Designing a nanobody against an Ancylostoma caninum protein

The target is a 7-alpha-hydroxysteroid dehydrogenase family protein from Ancylostoma caninum.

Target sequence: MDWNPLFLQNSLTHVSKLSIPFQVNNAGGAFRSENGSLKMDAGMDVLEKTLQLNLYSVVEMIQLARPHLVKSKGEIINISSIAGQPVAFARTAFYAMSKAALDQFTRAAAIDLIAEGVRVNSVSPGAVVTRFGQNMGFTDELAEKMYQFYSTNRAALPAGKVGEPSDIANVIAFLADRSQSSYIVGQTIIADGGTTLVLASNATDFLGLTSKQ

Starting nanobody, numbered sequentially along the chain: DVQLVESGGGLVQPGGSLRLSCAASGRIDDEYVTGWFRQAPGKAREFVVAIFGRHITSDAVSLEGRFTISRDNAKNTVYLQINSLRPEDTAVYYCASVHILRGGFFGFEGSYEYWGQGTLVTVSS

Backbone model:
């Protein structure tokens, strides 16, 4: 149960006091087709809605904020996902497409805006205790089983625990604090407990082919 | 300074529809995020949907496409259309707004600077 929207909000409030950064939309949606699919066989309307939510809204917000951020020498932190990394997310392909596109936009915007004193960076979370699973239709029981799986399967999540919202908020606060991170421009910080570093063939116990117990 | 006033709540039957209004005295244009939150009895306030320009962010799975937000700039008003109402939609609905430079707008109630007083929606069983 994630009862700490206030903790994440407090971190964002701290960042706002240091500069005029804003957290770009990270609600991230997977829209179901008529057949309930989240895979690439979902209709093009699903792709379009996914791009609108995860990409187009972010681009327009930055365009509107630009004159203000240039005046204040502000910070932009985009919330992406490890799905945007060069790893496969077959079950949420349109979501992954939208986050990969956002990551490339982050790099382009960063080079464009640094000339005017504005920094752009992003955070790419892995598994975090949030309502994201429930927003994708997970029951509370399934979400709990997913958290238990990650806490006991280091081949899937090397850190051995699902991240907390504060793990992401702390990265956002660091990126927004120009006194500590001014030389970081156009970077995506992966915060995933090591998830994207695992190559399954290297993590597999081939001598056992099943866990020993 | 922005003041927000919700209206349109009331008692409805399951399966019915309501349109809530959030009228603003002050600016809530394209540089503002405007959102709807709700608080069921005994529950924490939760995010429903937000609008920023033509872009809409929502808790899509828990809403199942039954909630639609829109803005009428001429009337300085944001609407929440709620369809196929269910007893679990019973709550006080709040409108909130914030300038894009003050913080995030996607689901974090503490990011919003201006709040209405709420309008009660009751779905009878």
């Amino acid at each position: 149960m994630d009862w700490n929207p206030l903790f994440l909000q407090n971190s964002l409030t701290h960042v706002s006091k240091l500069s005029i950064p804003f957290q770009v939309n990270n609600a991230g949606g997977a829209f179901r087709s008529e057949n309930g699919s989240l895979k690439m066989d979902a209709g093009m309307d699903v792709l379009e809605k996914t791009l609108q939510l995860n990409l187009y809204s972010v681009v327009e917000m930055i365009q509107l904020a630009r004159p203000h951020l240039v005046k204040s020498k502000g910070e932009i932190i985009n919330i992406s996902s490890i799905a945007g990394q060069p790893v496969a997310f077959a079950r949420t392909a349109f979501y992954a497409m939208s986050k990969a596109a956002l990551d490339q936009f982050t790099r382009a915007a960063a080079i464009d805006l640094i000339a005017e004193g504005v920094r752009v960076n992003s955070v790419s979370p892995g598994a975090v205790v949030t309502r994201f699973g429930q927003n994708m239709g997970f029951t509370d029981e399934l979400a709990e089983k997913m958290y238990q799986f990650y806490s006991t399967n280091r081949a899937a999540l090397p850190a051995g625990k699902v991240g907390e919202p504060s793990d992401i908020a702390n990265v956002i606060a660091f990126l927004a604090d120009r006194s500590q991170s001014s030389y970081i421009v156009g970077q995506t910080i992966i915060a995933d407990g090591g998830t994207t570093l695992v190559l399954a063939s290297n993590a597999t116990d081939f001598l056992g082919l099943t866990s020993k117990q | 300074d922005v003041q927000l006033v919700e209206s349109g709540g009331g008692l409805v039957q399951p399966g019915g529809s309501l349109r809530l209004s959030c009228a603003a005295s002050g600016r809530i244009d394209d540089e503002y995020v405007t959102g709807w939150f709700r608080q069921a009895p005994g529950k924490a306030r939760e995010f429903v949907v937000a609008i920023f320009g033509r872009h809409i962010t929502s808790d899509a799975v828990s809403l199942e496409g039954r909630f639609t937000i829109s803005r009428d700039n001429a009337k300085n008003t944001v609407y929440l259309q709620i369809n196929s109402l269910r007893p679990e939609d019973t709550a006080v609905y709040y409108c909130a707004s914030v300038h894009i430079l003050r913080g995030g707008f996607f689901g974090f109630e503490g990011s919003y600077e201006y709040w209405g007083q709420g309008t009660l929606v009751t779905v009878s069983s």

None of these binders was made or tested; all structures and binding effects are predictions.

Q: What is the predicted net effect on binding of Phe106Arg, in the binder's CDR3?

A: A large loss. Phe106 lies against target Ala27 and Met61, and with arginine no reliable pose emerges. This nonpolar patch probably accommodates a charge poorly.

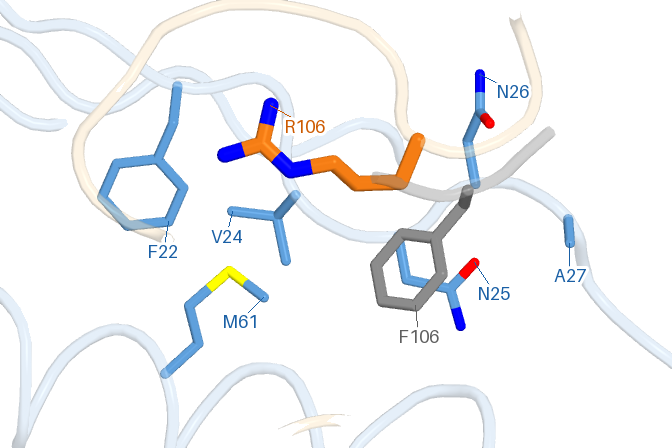
Phe106Arg laid onto the earlier pose, with the old side chain gray, the new one orange and target residues, including Ala27 and Met61, blue. Only one of the repeated predictions is pictured each time, with dashes for its possible hydrogen bonds; only those that persist from model to model count as bonds in the text.

Q: Is Phe106Ile predicted to improve binding, or is it a liability?

A: It improves predicted binding and becomes the running best. Isoleucine gives up target Met61, keeps Ala27 and adds Asn26, to which its backbone hydrogen-bonds. The pose shifts, moving binder Phe52 from target Glu60 and Leu64 onto Ala27, Leu53 and Ser57. A smaller hydrophobic group may let the binder settle better.

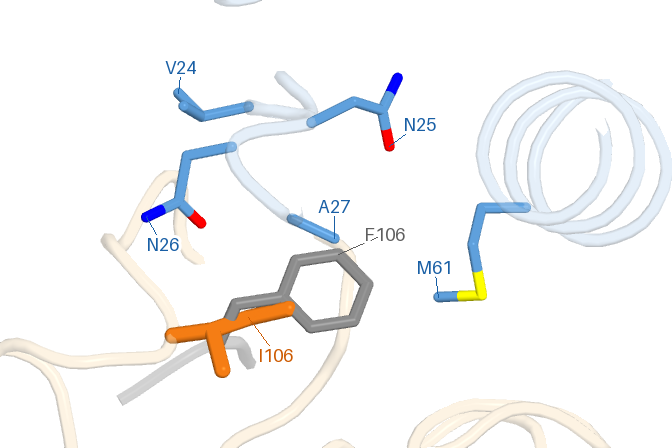
Phe106Ile beside target Asn26, Ala27 and Met61.

Q: Does the Ile100Val design, altered in CDR3, gain or lose predicted affinity?

A: It loses a great deal. Ile100 rests on the target's helical residues Met61, Leu64 and Ala65, while the valine design cannot be placed with confidence. One carbon smaller, valine may underfill this hydrophobic site.

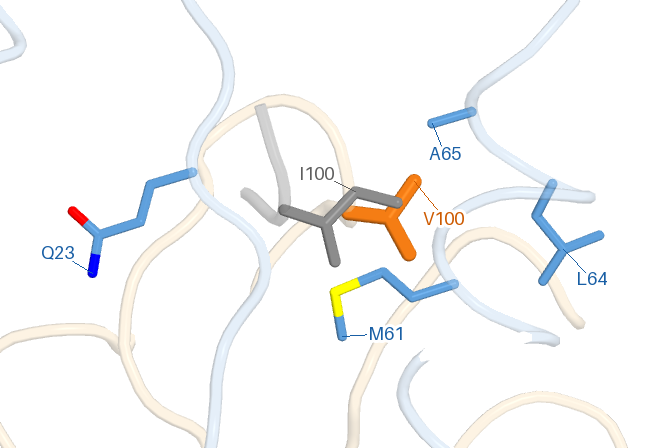
Ile100Val with target Met61, Leu64 and Ala65.

Q: Could you tell me whether Ile100Phe loses or gains affinity relative to the running best?

A: It loses heavily in the prediction. Isoleucine's fit against the same three target residues gives way to an uncertain pose. Since smaller and larger hydrophobic groups both fare badly, shape seems to matter here.

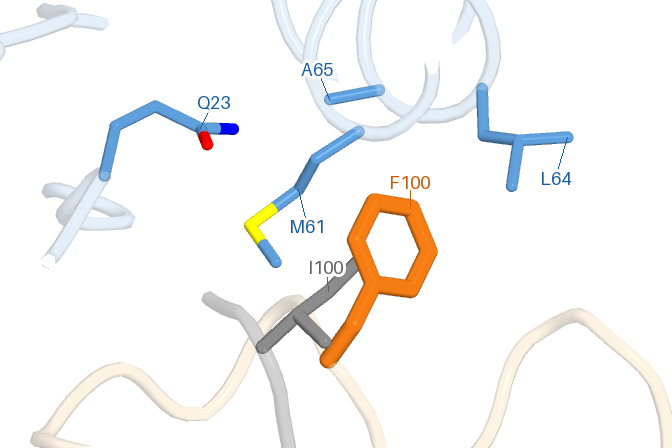
Ile100Phe with target Met61, Leu64 and Ala65.

Q: Is Gly103Lys, in CDR3, expected to enhance or reduce affinity?

A: It is expected to reduce it sharply. Gly103 makes a backbone-to-backbone hydrogen bond with target Phe22, and lysine leaves no dependable pose. Such a close approach may need glycine's flexibility or its lack of a side chain.

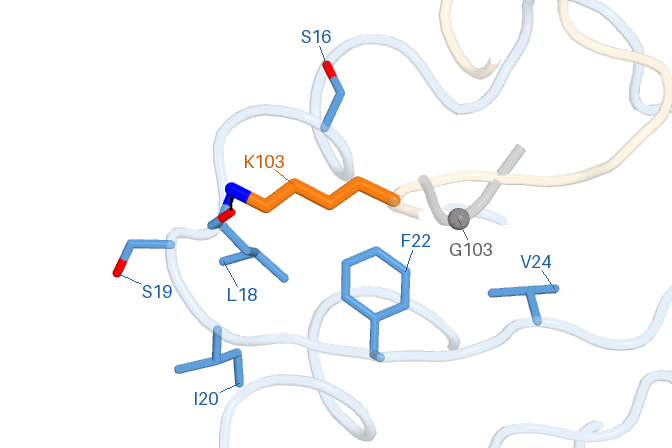
Gly103Lys near target Ser16, Ile20 and Phe22.

Q: How does Ser58Gly/Glu109Gln, spanning CDR2 and CDR3, rate for predicted binding?

A: Very harmful, most likely. Ser58 touches target Phe31, and Glu109 sits near the similarly charged target Asp2. Removing that repulsion sounds helpful, yet the design has no convincing pose. Glycine may loosen CDR2, but the two effects cannot be separated.

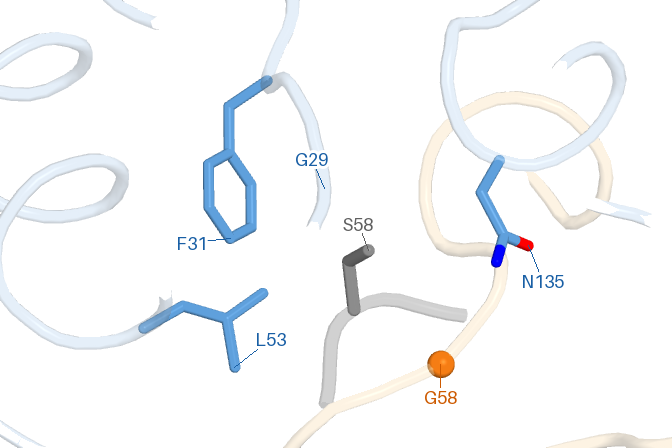
Ser58Gly laid onto the earlier pose, near target Phe31 and Asn135.

Q: What is the computed net effect on binding of Asp59Glu, in CDR2?

A: A large loss. Asp59 only grazes target Asn135, and glutamate finds no lasting partner. The pose shifts: binder Arg54 and Ile56 gain contacts with target Glu60, but binder Phe52 leaves target Ala27 and Leu53. The contacts of position 59 itself do not explain so large a drop.

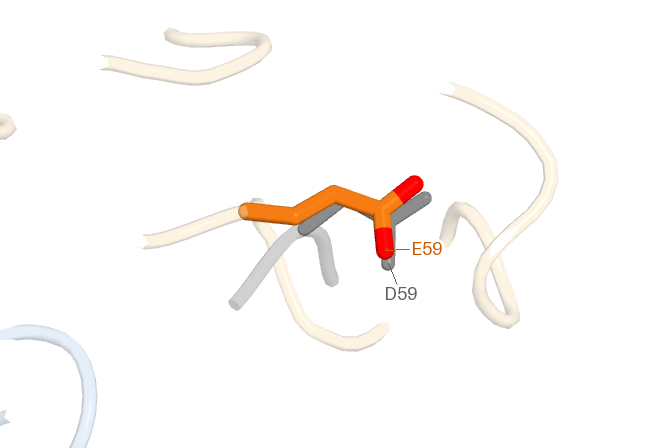
Asp59Glu, with the old binder laid onto the new pose.

Q: Does Phe108Trp, in CDR3, improve modelled binding, or is it a liability?

A: Neither; it is about neutral, and Phe108 stays. The larger ring exchanges target Leu8 for Leu12, apparently an even trade between hydrophobic contacts.

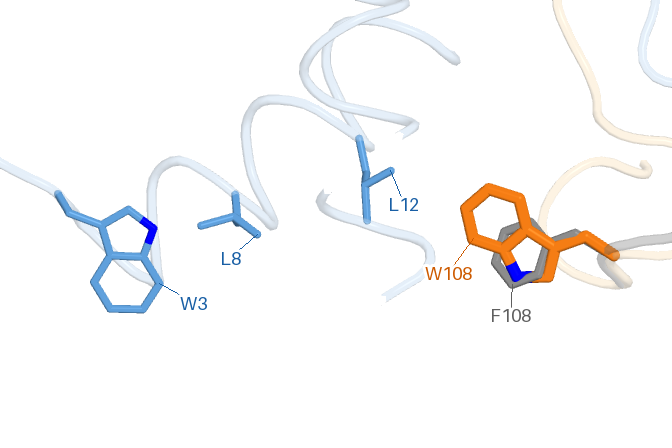
Phe108Trp with target Trp3, Leu8 and Leu12.

Q: Tell me whether Gly107Tyr, in CDR3, gains or loses affinity for the target.

A: It loses much of its predicted affinity. Glycine just brushes target Asn26, whereas tyrosine reaches Pro5, Leu6 and Ala27 and forms hydrogen bonds with Gln9 and Gly28. However, the pose shifts, parting binder Leu101 from target Pro21 and binder Gly103 from target Phe22. The new contacts seem not to repay that disruption.

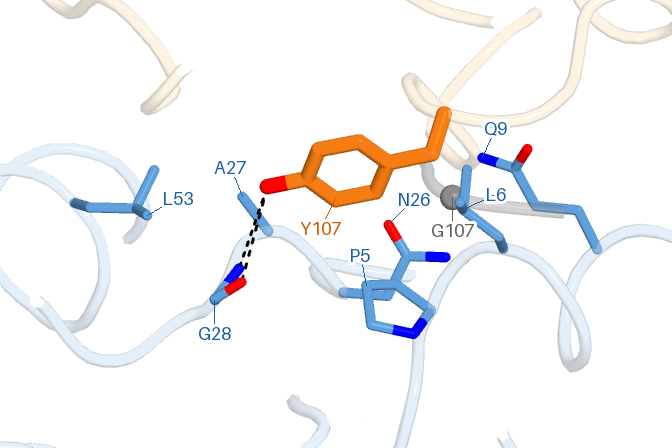
Gly107Tyr among target Pro5, Leu6, Gln9, Ala27 and Gly28.

Q: Relative to the running best, does Asp30Tyr/Arg102Val lose or gain affinity?

A: It is predicted to lose a great deal. Asp30 in CDR1 meets target Leu64, and Arg102 in CDR3 skims target Phe22. The new design has no trustworthy pose. These modest contacts do not explain why, and neither substitution can be singled out.

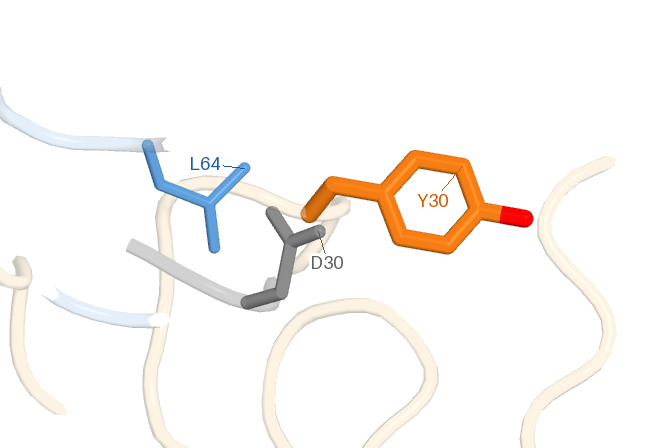
Asp30Tyr beside target Leu64.

Q: Is His55Tyr, in CDR2, expected to be affinity-enhancing or affinity-reducing?

A: It is expected to be enhancing, and it joins the running best. Tyrosine keeps histidine's contacts with target Ser57 and Glu60, including the hydrogen bond to Glu60, and adds Gln52 and Tyr56. Its larger ring probably covers this helix more fully. Elsewhere, binder Asp59 gains a salt bridge to target Arg131, though binder Ile100 loses target Met61.

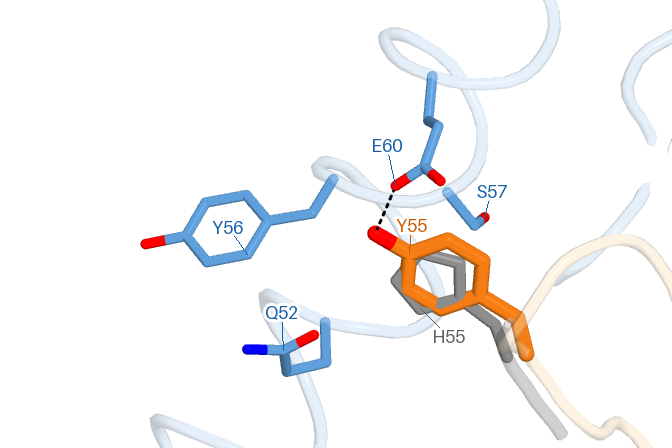
His55Tyr with target Gln52, Tyr56, Ser57 and Glu60.

Q: How would you rate Tyr55His/Asp59Gly, both in CDR2, for predicted binding?

A: Very harmful, most likely. It removes both the tyrosine on the target helix and the salt bridge to target Arg131, and the pose becomes uncertain. The previous running best holds its pose with His55, which points to Asp59Gly as the main trouble.

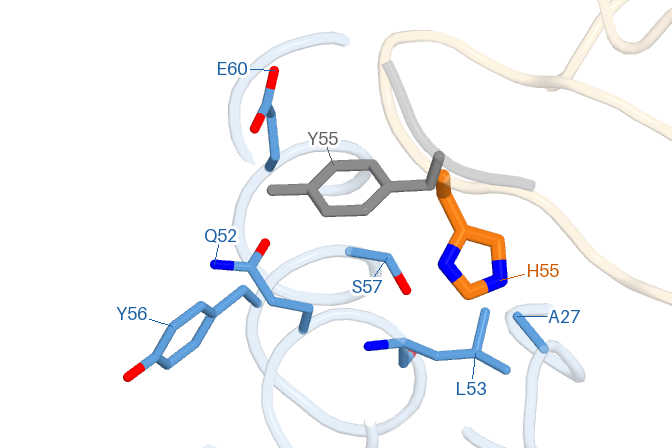
Tyr55His laid onto the earlier pose, near target Gln52, Tyr56, Ser57 and Glu60.

Q: What net effect on binding is predicted for Gly53Leu/Thr57Gln, in CDR2?

A: A net gain, and both are carried forward. Where glycine hardly reaches target Met61, leucine nestles against Glu60, Met61 and Leu64, plausibly filling a gap. Glutamine trades threonine's contact with target Leu53 for a hydrogen bond to the backbone of target Gly28. Binder Ile100 also regains target Met61. Either substitution, or both, could be responsible.

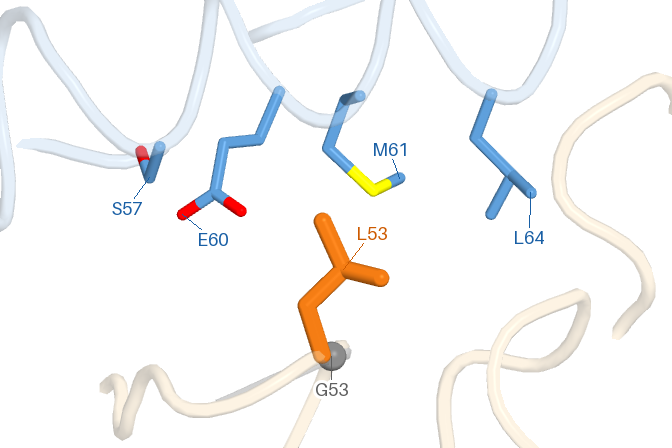
Gly53Leu with target Ser57, Glu60, Met61 and Leu64.

Q: Does Ile100Leu, in CDR3, improve predicted binding, or is it a liability?

A: It is a liability. Leucine keeps target Met61 and Leu64 but loses Ala65, which binder Leu101 picks up. Binder Glu31 also loses its hydrogen bond to target His68. Together with valine and phenylalanine, this suggests that the site prefers both the size and the branching of isoleucine.

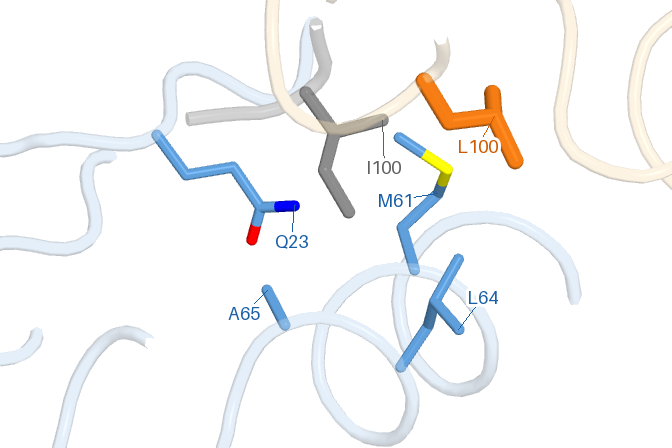
Ile100Leu with target Met61, Leu64 and Ala65.

Q: Does the Arg54Leu design, altered in CDR2, gain or lose affinity?

A: Its predicted affinity falls steeply. Arg54 forms a salt bridge with target Glu60 and a hydrogen bond with target Gln52. Leucine's side chain can make neither and finds no stable contact, and the binder adopts a different pose. Arginine probably helps set the orientation.

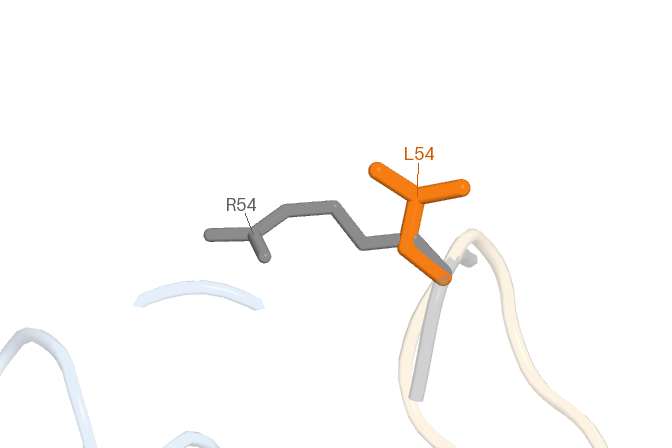
Arg54Leu, with the old binder laid onto the new pose.

The best design overall is Gly53Leu/His55Tyr/Thr57Gln/Phe106Ile. It is predicted to bind far better than the starting nanobody, with a confidently modelled interface.

Its sequence: DVQLVESGGGLVQPGGSLRLSCAASGRIDDEYVTGWFRQAPGKAREFVVAIFLRYIQSDAVSLEGRFTISRDNAKNTVYLQINSLRPEDTAVYYCASVHILRGGFIGFEGSYEYWGQGTLVTVSS

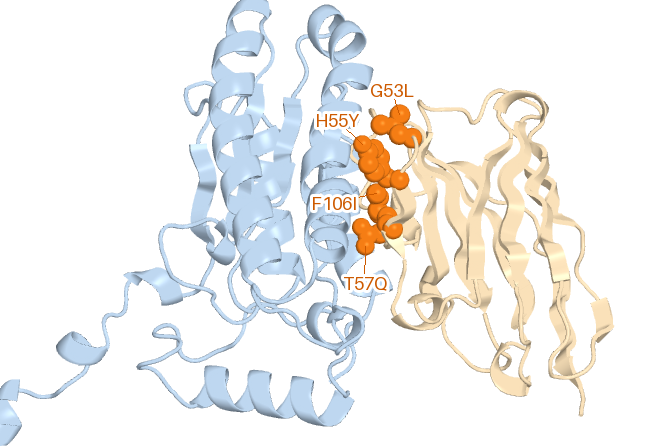
The final complex, with the target pale blue, the binder pale orange and the side chains that differ from the start as orange spheres.

Against this target, the predictions favor a CDR2 that covers the helix running from target Gln52 to Leu64. The binder does this with hydrophobic Phe52 and Leu53, a hydrogen-bonding aromatic at Tyr55, and a positive Arg54 facing target Glu60. Binder Gln57, tried only together with Leu53, offers an amide to the target backbone, and the short acidic Asp59 pairs with target Arg131.

In CDR3, they favor isoleucine at both 100 and 106, and glycine at 103 and 107. Binder Leu101 and Gly103 pair with the backbone of target Phe22, while binder Phe105 and Phe108 cover the nonpolar surface around target Leu8, with tryptophan also tolerated at 108. The changes to avoid are arginine at 106, bulky replacements for those glycines, a reshaped side chain at 100, and the loss of Arg54 or Asp59.